# Side-chain changes in an antibody Fv against UPF0102 protein DNJ96_06500

The surface covered by this antibody had two main parts: a pair of strands joined by a short loop, and a neighbouring helix face that mixed basic and hydrophobic side chains. A helix near the N-terminus formed one rim. The target was UPF0102 protein DNJ96_06500, from Gammaproteobacteria. All structures and effects described here came from computation, not from experiment.

Target sequence: MNDDRRQDSGRAAEARALAFLSAKGLRLLARNWSCRSGEIDLVMLDGGTVVFVEVRYRKHSAWGGALESIDARKRQKLIRTAQFFLLKEQRWSNHPCRFDVIAMDSEQEINWLRNAFDG

Starting Fv: VH: EVQLVESGGDLVKPGGSLKLSCAASGFTFSDYWMSWVRQTPDKRLEWVATIGQSGYQSYYPDTVKGRFTISRDNAKNTLYLQMSSLKSEDTAMYYCTRNGENEDGNPVMMAYWGQGTSVTVSS VL: NIMMTQSPSSLAVSAGEKVTMNCKSSQSLYLSVFNENQLAWYQQKPGQSPKLLIYWASNRYSGVPDRFTGSGSGTDFTLTISSVQTEDLAVYYCHQDLGVPPYTFGGGTKLEIK

A model of the two together, with the target as the first chain:
Amino acid sequence: MNDDRRQDSGRAAEARALAFLSAKGLRLLARNWSCRSGEIDLVMLDGGTVVFVEVRYRKHSAWGGALESIDARKRQKLIRTAQFFLLKEQRWSNHPCRFDVIAMDSEQEINWLRNAFDG
Amino acid sequence: EVQLVESGGDLVKPGGSLKLSCAASGFTFSDYWMSWVRQTPDKRLEWVATIGQSGYQSYYPDTVKGRFTISRDNAKNTLYLQMSSLKSEDTAMYYCTRNGENEDGNPVMMAYWGQGTSVTVSS
Amino acid sequence: NIMMTQSPSSLAVSAGEKVTMNCKSSQSLYLSVFNENQLAWYQQKPGQSPKLLIYWASNRYSGVPDRFTGSGSGTDFTLTISSVQTEDLAVYYCHQDLGVPPYTFGGGTKLEIK
Repeated sequence: MNDDRRQDSGRAAEARALAFLSAKGLRLLARNWSCRSGEIDLVMLDGGTVVFVEVRYRKHSAWGGALESIDARKRQKLIRTAQFFLLKEQRWSNHPCRFDVIAMDSEQEINWLRNAFDG
Repeated sequence: EVQLVESGGDLVKPGGSLKLSCAASGFTFSDYWMSWVRQTPDKRLEWVATIGQSGYQSYYPDTVKGRFTISRDNAKNTLYLQMSSLKSEDTAMYYCTRNGENEDGNPVMMAYWGQGTSVTVSS
Repeated sequence: NIMMTQSPSSLAVSAGEKVTMNCKSSQSLYLSVFNENQLAWYQQKPGQSPKLLIYWASNRYSGVPDRFTGSGSGTDFTLTISSVQTEDLAVYYCHQDLGVPPYTFGGGTKLEIK
């Protein structure tokens, strides 16, 4: 499919993920924060912890695979991008961090995997 | 195979507006951070604007902030620069740029530059 | 903003000679988390767009001849051409890019070949 259609679906999934995490008490710090190394879908604050969130929207058949493996290259991009976030947003640089995944299909199920991989 | 082709440069009067375009091909456009860099007649290079992969974040130096707007249409593989309130100091060759990648696939500095499009602001 | 100062502004040498040009930044370009100096060197031949020569202070970009060597760290950087060729006639720019804007360029060093 073309990139614009994928982008539109991704923006809707990100908005739902934001609403979900906000309802869980997390505060938005940044949305679609980017640098040359990549883009982080949501940066949230959970108490004193900075949470870098990857949002995934999938048709049903891929749930297990998507939740279990963000490939190593994607993980490295997310880690490097998060490190640039902390360099630019110095007020957060001394806070603990983690990486979470929000995986969803349509409106039926949101799976929140906290601490999905180590940074 | 990566190609960047700028267009839309013209002669305009001070205070005028102009929209530049950059047609991109040979890569997945939506995966890349894109920038505009200009070269003034004295050959100095000046960064002008940068936009993130999804179009949500944009950055400008103080010299153009509030007057220039970078945007992108990922469906059309096109980068834009809307310029308004143009001044004689905006006279330059405007380049569309994309970062390179090293042998390990890590992003590095701008390696792909178009041929540029010329903007002249003169009464 | 990080100011980038290049020296000399111009120089002329004969083919085969060694050339050294310098770039100084107003702040350190070293990112310890990556062990990288975020400094690039560009070559711009007359009538052409800039071409990336060196990234991360010392790494040659693909296709760049080995006579081009980048060195330095922190705030002080050097581009060396070990044996200048006639096709090296160009303006050379240093450039800082800490991964997120703002970006800045040096004023350039014009290299002429006698």

Binder residues are labelled HC (heavy chain) or LC (light chain) and numbered sequentially along each chain, not by an antibody scheme. Residues without a chain label are the target's.

In the starting model, the HC CDRs lay over the strands and loop from N32 to E39 and reached R11 at the rim. CDR-L1 covered the helix face at R80, Q83, F84 and L87, while CDR-L3 spanned the two parts. Each mutant was built on the current lead, the best design up to that point, and compared with it.

## LC F34M

In the LC F34M mutant, the predicted hold on the target was about the same. This CDR-L1 phenylalanine had rested against R80, Q83 and F84, and methionine still reached R80 and F84. The salt bridge from LC E36 to R80 disappeared, as did the contact of HC P107 with S37, while HC Y59 picked up K88 and LC V100 picked up F84. A flexible hydrophobic side chain apparently could stand in for the ring, but the change was not kept.

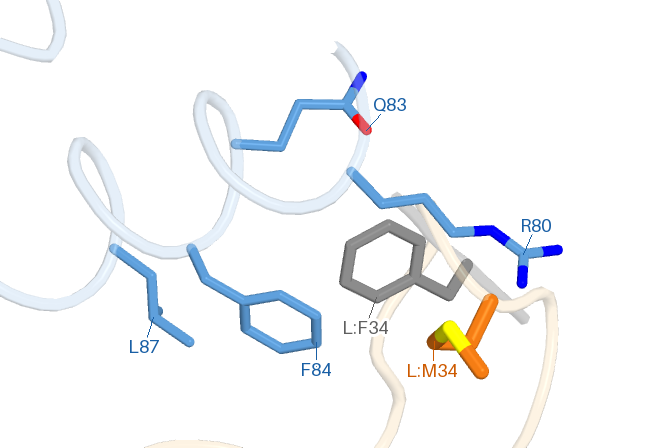
LC F34M beside R80, Q83, F84 and L87, with the old side chain in gray, the new one in orange and target residues in blue. Here and below, any dashes link polar atoms that lie close in one sampled model; the text goes by what most predictions agree on, which may be fewer bonds.

## LC L98I

With LC L98I present, modelled binding appeared diminished. The CDR-L3 leucine had only grazed F84, and the mutant could not be placed reliably on the target, so contacts did not explain the loss. Isoleucine branches closer to the backbone and may have disturbed the loop. The starting design remained the current lead.

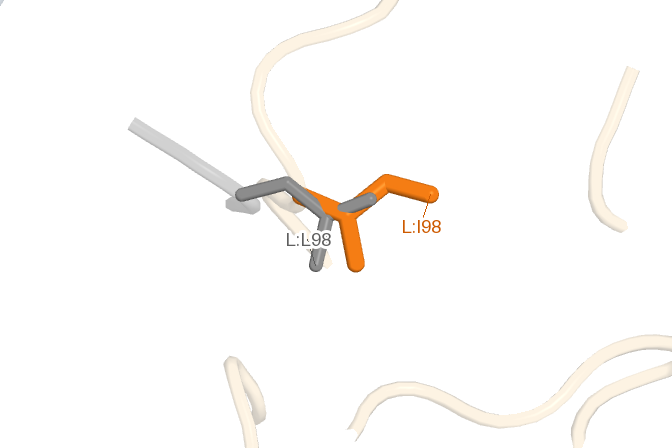
LC L98I, with the mutant laid onto the earlier design's pose and no target residue near enough to draw.

## HC W33L

In the computational screen, HC W33L was predicted to strengthen binding greatly. The CDR-H1 tryptophan had lain across S34, C35 and R36, whereas leucine touched only C35 and R36. New hydrogen bonds formed elsewhere: the HC S54 backbone with E39, HC Y59 with the S34 backbone, and the LC D97 backbone with R36. HC Q57 lost its contact with the target's own W33.

The smaller side chain probably let the target's loop and strands settle into a better position for hydrogen bonding. This mutant became the current lead.

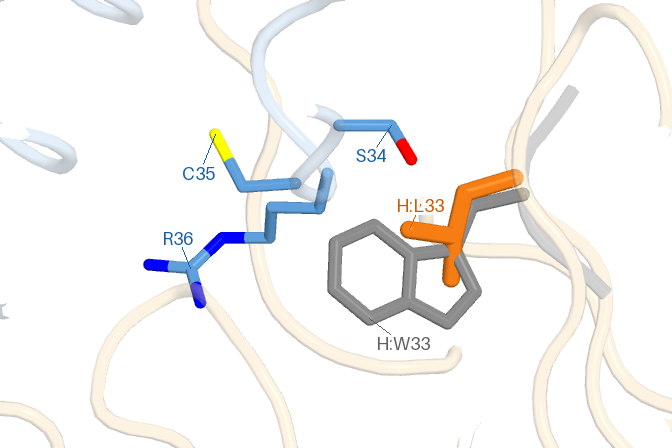
HC W33L beside target residues S34, C35 and R36.

## LC F34S

LC F34S left the computed hold far looser than that of the current lead and was dropped. Where phenylalanine had covered R80, Q83 and F84, serine made no lasting contact. The LC E36 salt bridge to R80 was lost, along with hydrogen bonds to R36 from LC Q38 and the LC D97 backbone.

Methionine had lost the same salt bridge at no evident cost. The likelier problem was therefore that a small polar residue could not cover F84 and the aliphatic stem of R80.

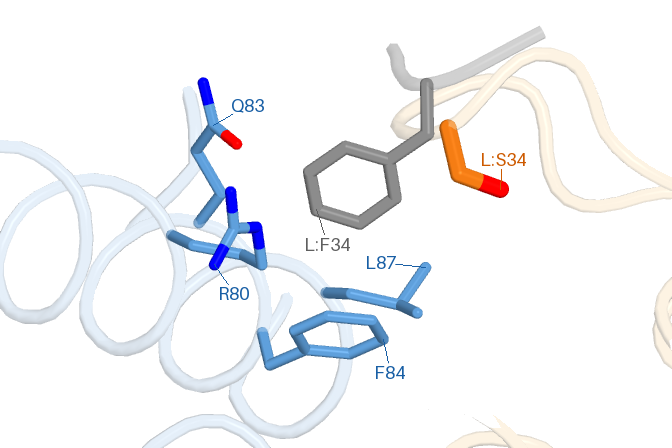
LC F34S with target residues R80, Q83, F84 and L87.

## LC L31V

Predicted binding by the LC L31V mutant resembled that of the current lead. Leucine at this CDR-L1 position had leaned on L87, which the shorter valine hardly reached. Nothing else shifted, suggesting that this contact was worth little. The change was not carried forward.

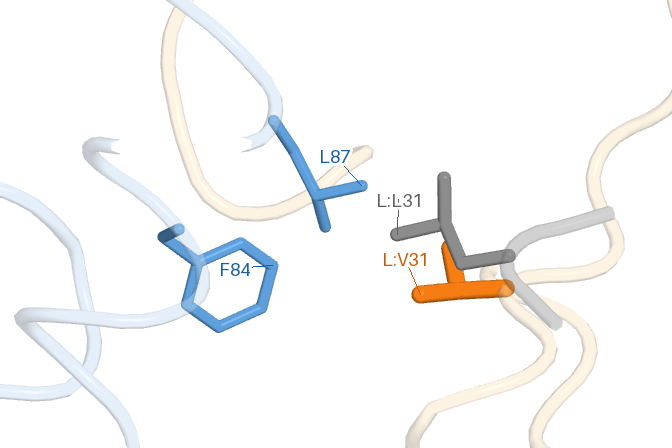
LC L31V near target residues F84 and L87.

## HC G105W

In the HC G105W mutant, the modelled hold was essentially unchanged. The CDR-H3 glycine had just brushed R73, while tryptophan spread over R73, Q76, K77 and R80, and HC E101 gained a salt bridge to R80. However, HC N99 came away from R36, and HC P107 from both R36 and S37. Gains on the helix may have been cancelled by losses on the target's loop, and the glycine stayed.

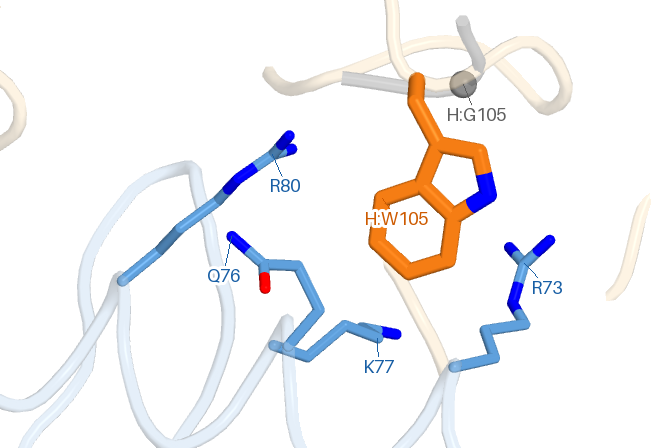
HC G105W with target residues R73, Q76, K77 and R80.

## HC M109Y

With HC M109Y in place, computed binding appeared unaffected. This CDR-H3 methionine had scarcely met R36. Tyrosine lay against it but added no hydrogen bond or salt bridge, and extra packing alone seemed to offer little there. The current lead stood.

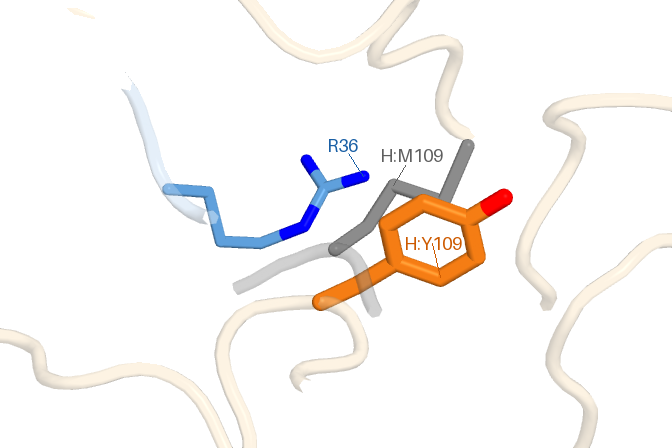
HC M109Y next to target residue R36.

## LC L31E

LC L31E was predicted to strengthen binding. Leucine had contacted L87, but glutamate lay against F84 instead. LC V33 extended its contacts to R80 and F84, and HC N106 gained a hydrogen bond to R80. In exchange, LC F34 left Q83 and LC E36 lost its salt bridge to R80.

An acid might suit this generally basic helix, but the glutamate formed no salt bridge of its own. The benefit more plausibly came from a repositioning of CDR-L1, which valine had not produced. The change joined HC W33L in the current lead.

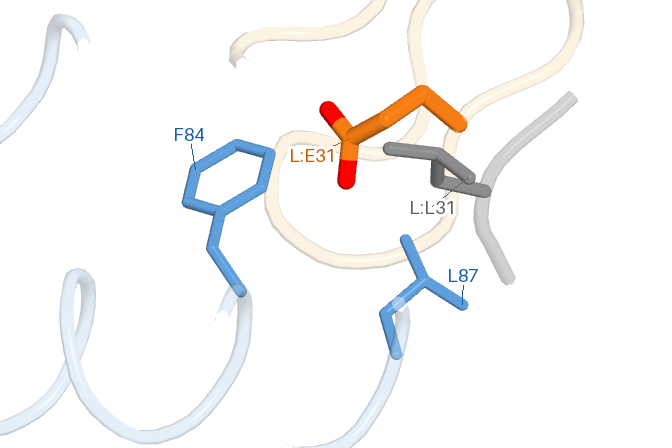
LC L31E near target residues F84 and L87.

## LC V33F

LC V33F made the predicted grip much looser than the current lead's. The CDR-L1 valine had nestled among R80, Q83 and F84, whereas phenylalanine kept only Q83. LC E31 lost F84, HC N106 lost its hydrogen bond to R80, and HC Y56 lost a contact with R31. The ring was probably too bulky for the spot, since it undid the contacts that had arrived with LC L31E. Valine was retained.

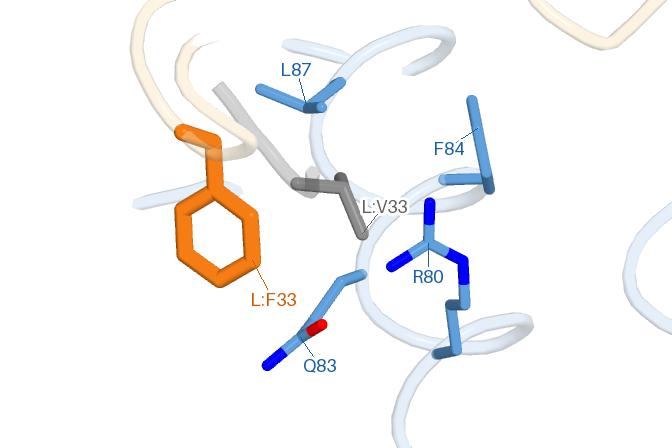
LC V33F with target residues R80, Q83, F84 and L87.

## LC G99S

Modelled binding by the LC G99S mutant trailed that of the current lead. This CDR-L3 glycine had made a backbone-to-backbone hydrogen bond with R36. Serine preserved it, added a side-chain hydrogen bond to R36 and touched F84, and the HC V108 backbone also bonded to R36. Against that, LC Q38 lost its hydrogen bond to R36, HC Q53 left E39 and HC Y56 left R31.

Making room for even a small side chain may have shifted the wider interface enough to outweigh the local gains. The change was discarded.

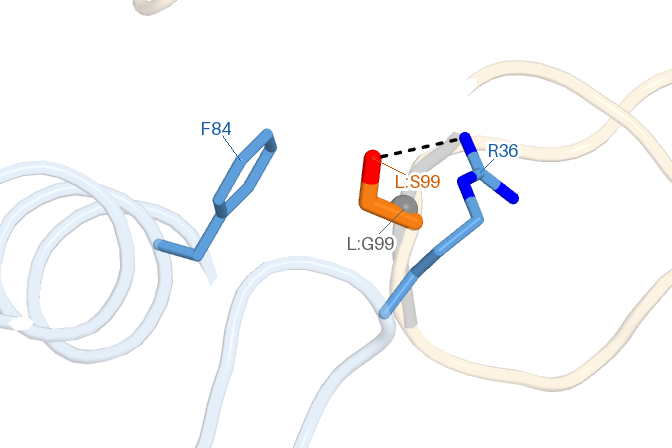
LC G99S with target residues R36 and F84.

## LC S32D

In the LC S32D mutant, the computed hold was weaker. The CDR-L1 serine had made glancing contact with L87, and aspartate found no stable partner. HC Q53 lost E39, HC A75 lost D3, and the LC D97 backbone lost its hydrogen bond to R36.

An unpaired charge beside a leucine could be unfavourable, though that did not readily explain the distant losses. Adding acid to CDR-L1 was evidently no general recipe, and the serine stayed.

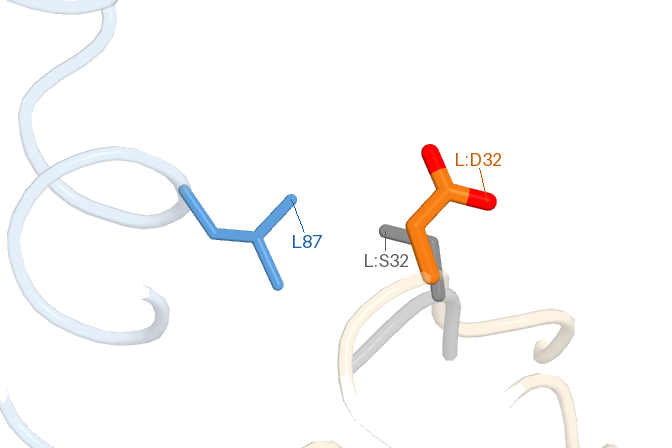
LC S32D near target residue L87.

## HC G52R

In the presence of HC G52R, predicted binding was sharply diminished. The CDR-H2 glycine had sat in light contact with S34 and E39. Arginine might seem a natural partner for E39, but the mutant gave no trustworthy bound arrangement to inspect. Lack of room against the target's strands was a plausible cause. The current lead was unchanged.

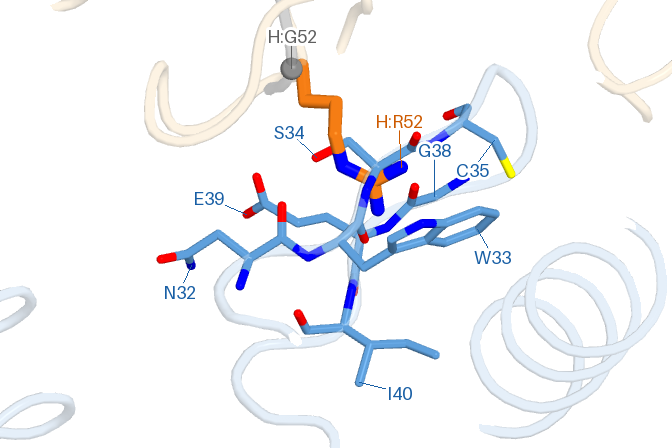
HC G52R laid onto the earlier design's pose, with target residues N32 to C35 and G38 to I40.

## HC P107D

The screen predicted stronger binding for HC P107D. The CDR-H3 proline had simply rested on R36 and S37. Aspartate kept both contacts and added a salt bridge and a backbone hydrogen bond to R36, plus a hydrogen bond to S37. HC Q53 gained a hydrogen bond to the G38 backbone and LC D97 packed against R36, although LC V100 lost the target's W33 and C35.

A short carboxylate suits an adjacent arginine and serine, and this polar match probably drove the gain. The change was carried into the current lead.

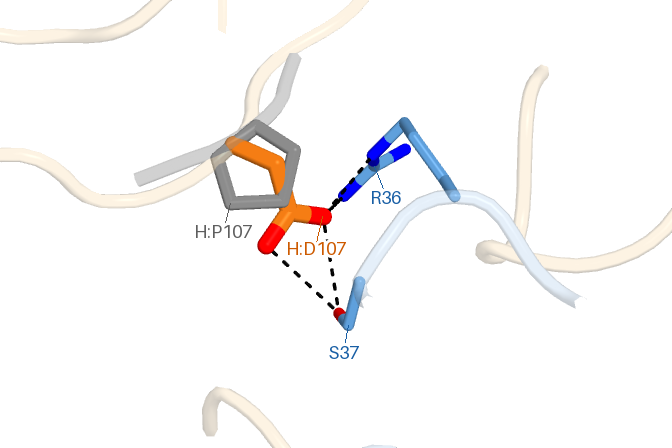
HC P107D beside target residues R36 and S37.

## HC Y56E

HC Y56E left the modelled hold much as it was. The CDR-H2 tyrosine had hydrogen-bonded to R11 and lain against R11 and N32. Glutamate formed a salt bridge with R11 and kept N32, while the HC Q53 backbone gained a hydrogen bond to E39. At the rim, where water competes for charges, the ion pair may have been worth no more than what it replaced. The change was not kept.

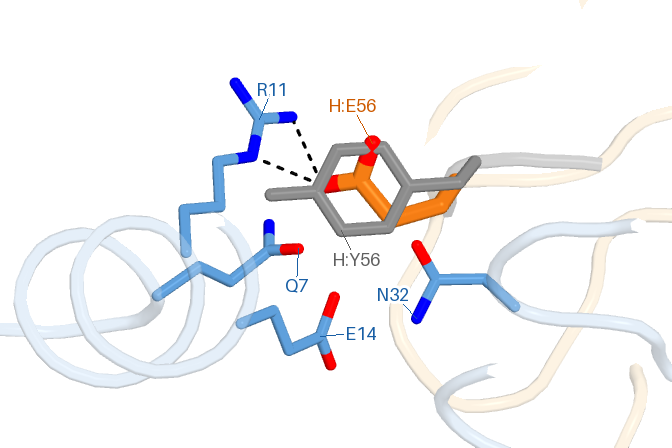
HC Y56E with target residues Q7, R11, E14 and N32.

## The final design and what the target favoured

The best design combined HC W33L/P107D with LC L31E and was predicted to bind far better than the starting Fv, with a confidently modelled interface.

Final Fv: VH: EVQLVESGGDLVKPGGSLKLSCAASGFTFSDYLMSWVRQTPDKRLEWVATIGQSGYQSYYPDTVKGRFTISRDNAKNTLYLQMSSLKSEDTAMYYCTRNGENEDGNDVMMAYWGQGTSVTVSS VL: NIMMTQSPSSLAVSAGEKVTMNCKSSQSLYESVFNENQLAWYQQKPGQSPKLLIYWASNRYSGVPDRFTGSGSGTDFTLTISSVQTEDLAVYYCHQDLGVPPYTFGGGTKLEIK

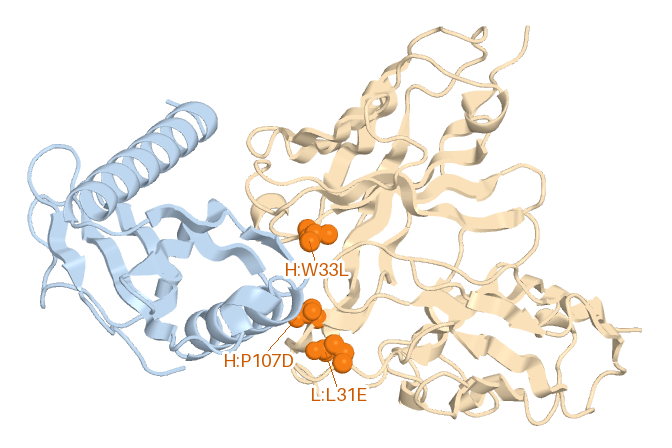
The whole final complex, with the target in pale blue, the binder in pale orange and the side chains changed from the start as orange spheres.

The predictions favoured a binder that surrounded R36 with polar partners: short acids at HC D107 and LC D97, supported by hydrogen bonds from LC Q38 and the LC G99 backbone. Beside them, a medium-sized hydrophobic residue, HC L33, did much better than tryptophan, with HC Q53, HC S54, HC Q57 and HC Y59 hydrogen-bonding along the strands. At the rim, R11 accepted either tyrosine or glutamate at HC position 56.

On the helix, the models favoured covering R80 and F84 with a compact valine at LC position 33 and a large hydrophobic side chain at LC position 34, helped by glutamate at LC position 31. They argued against a ring in place of LC V33, a small polar residue in place of LC F34, an acid in place of LC S32 and isoleucine in place of LC L98. Both HC G52 and LC G99 did better as glycines than with the replacements tried. Adding aromatic bulk at HC positions 105 and 109 created contacts but brought no predicted gain.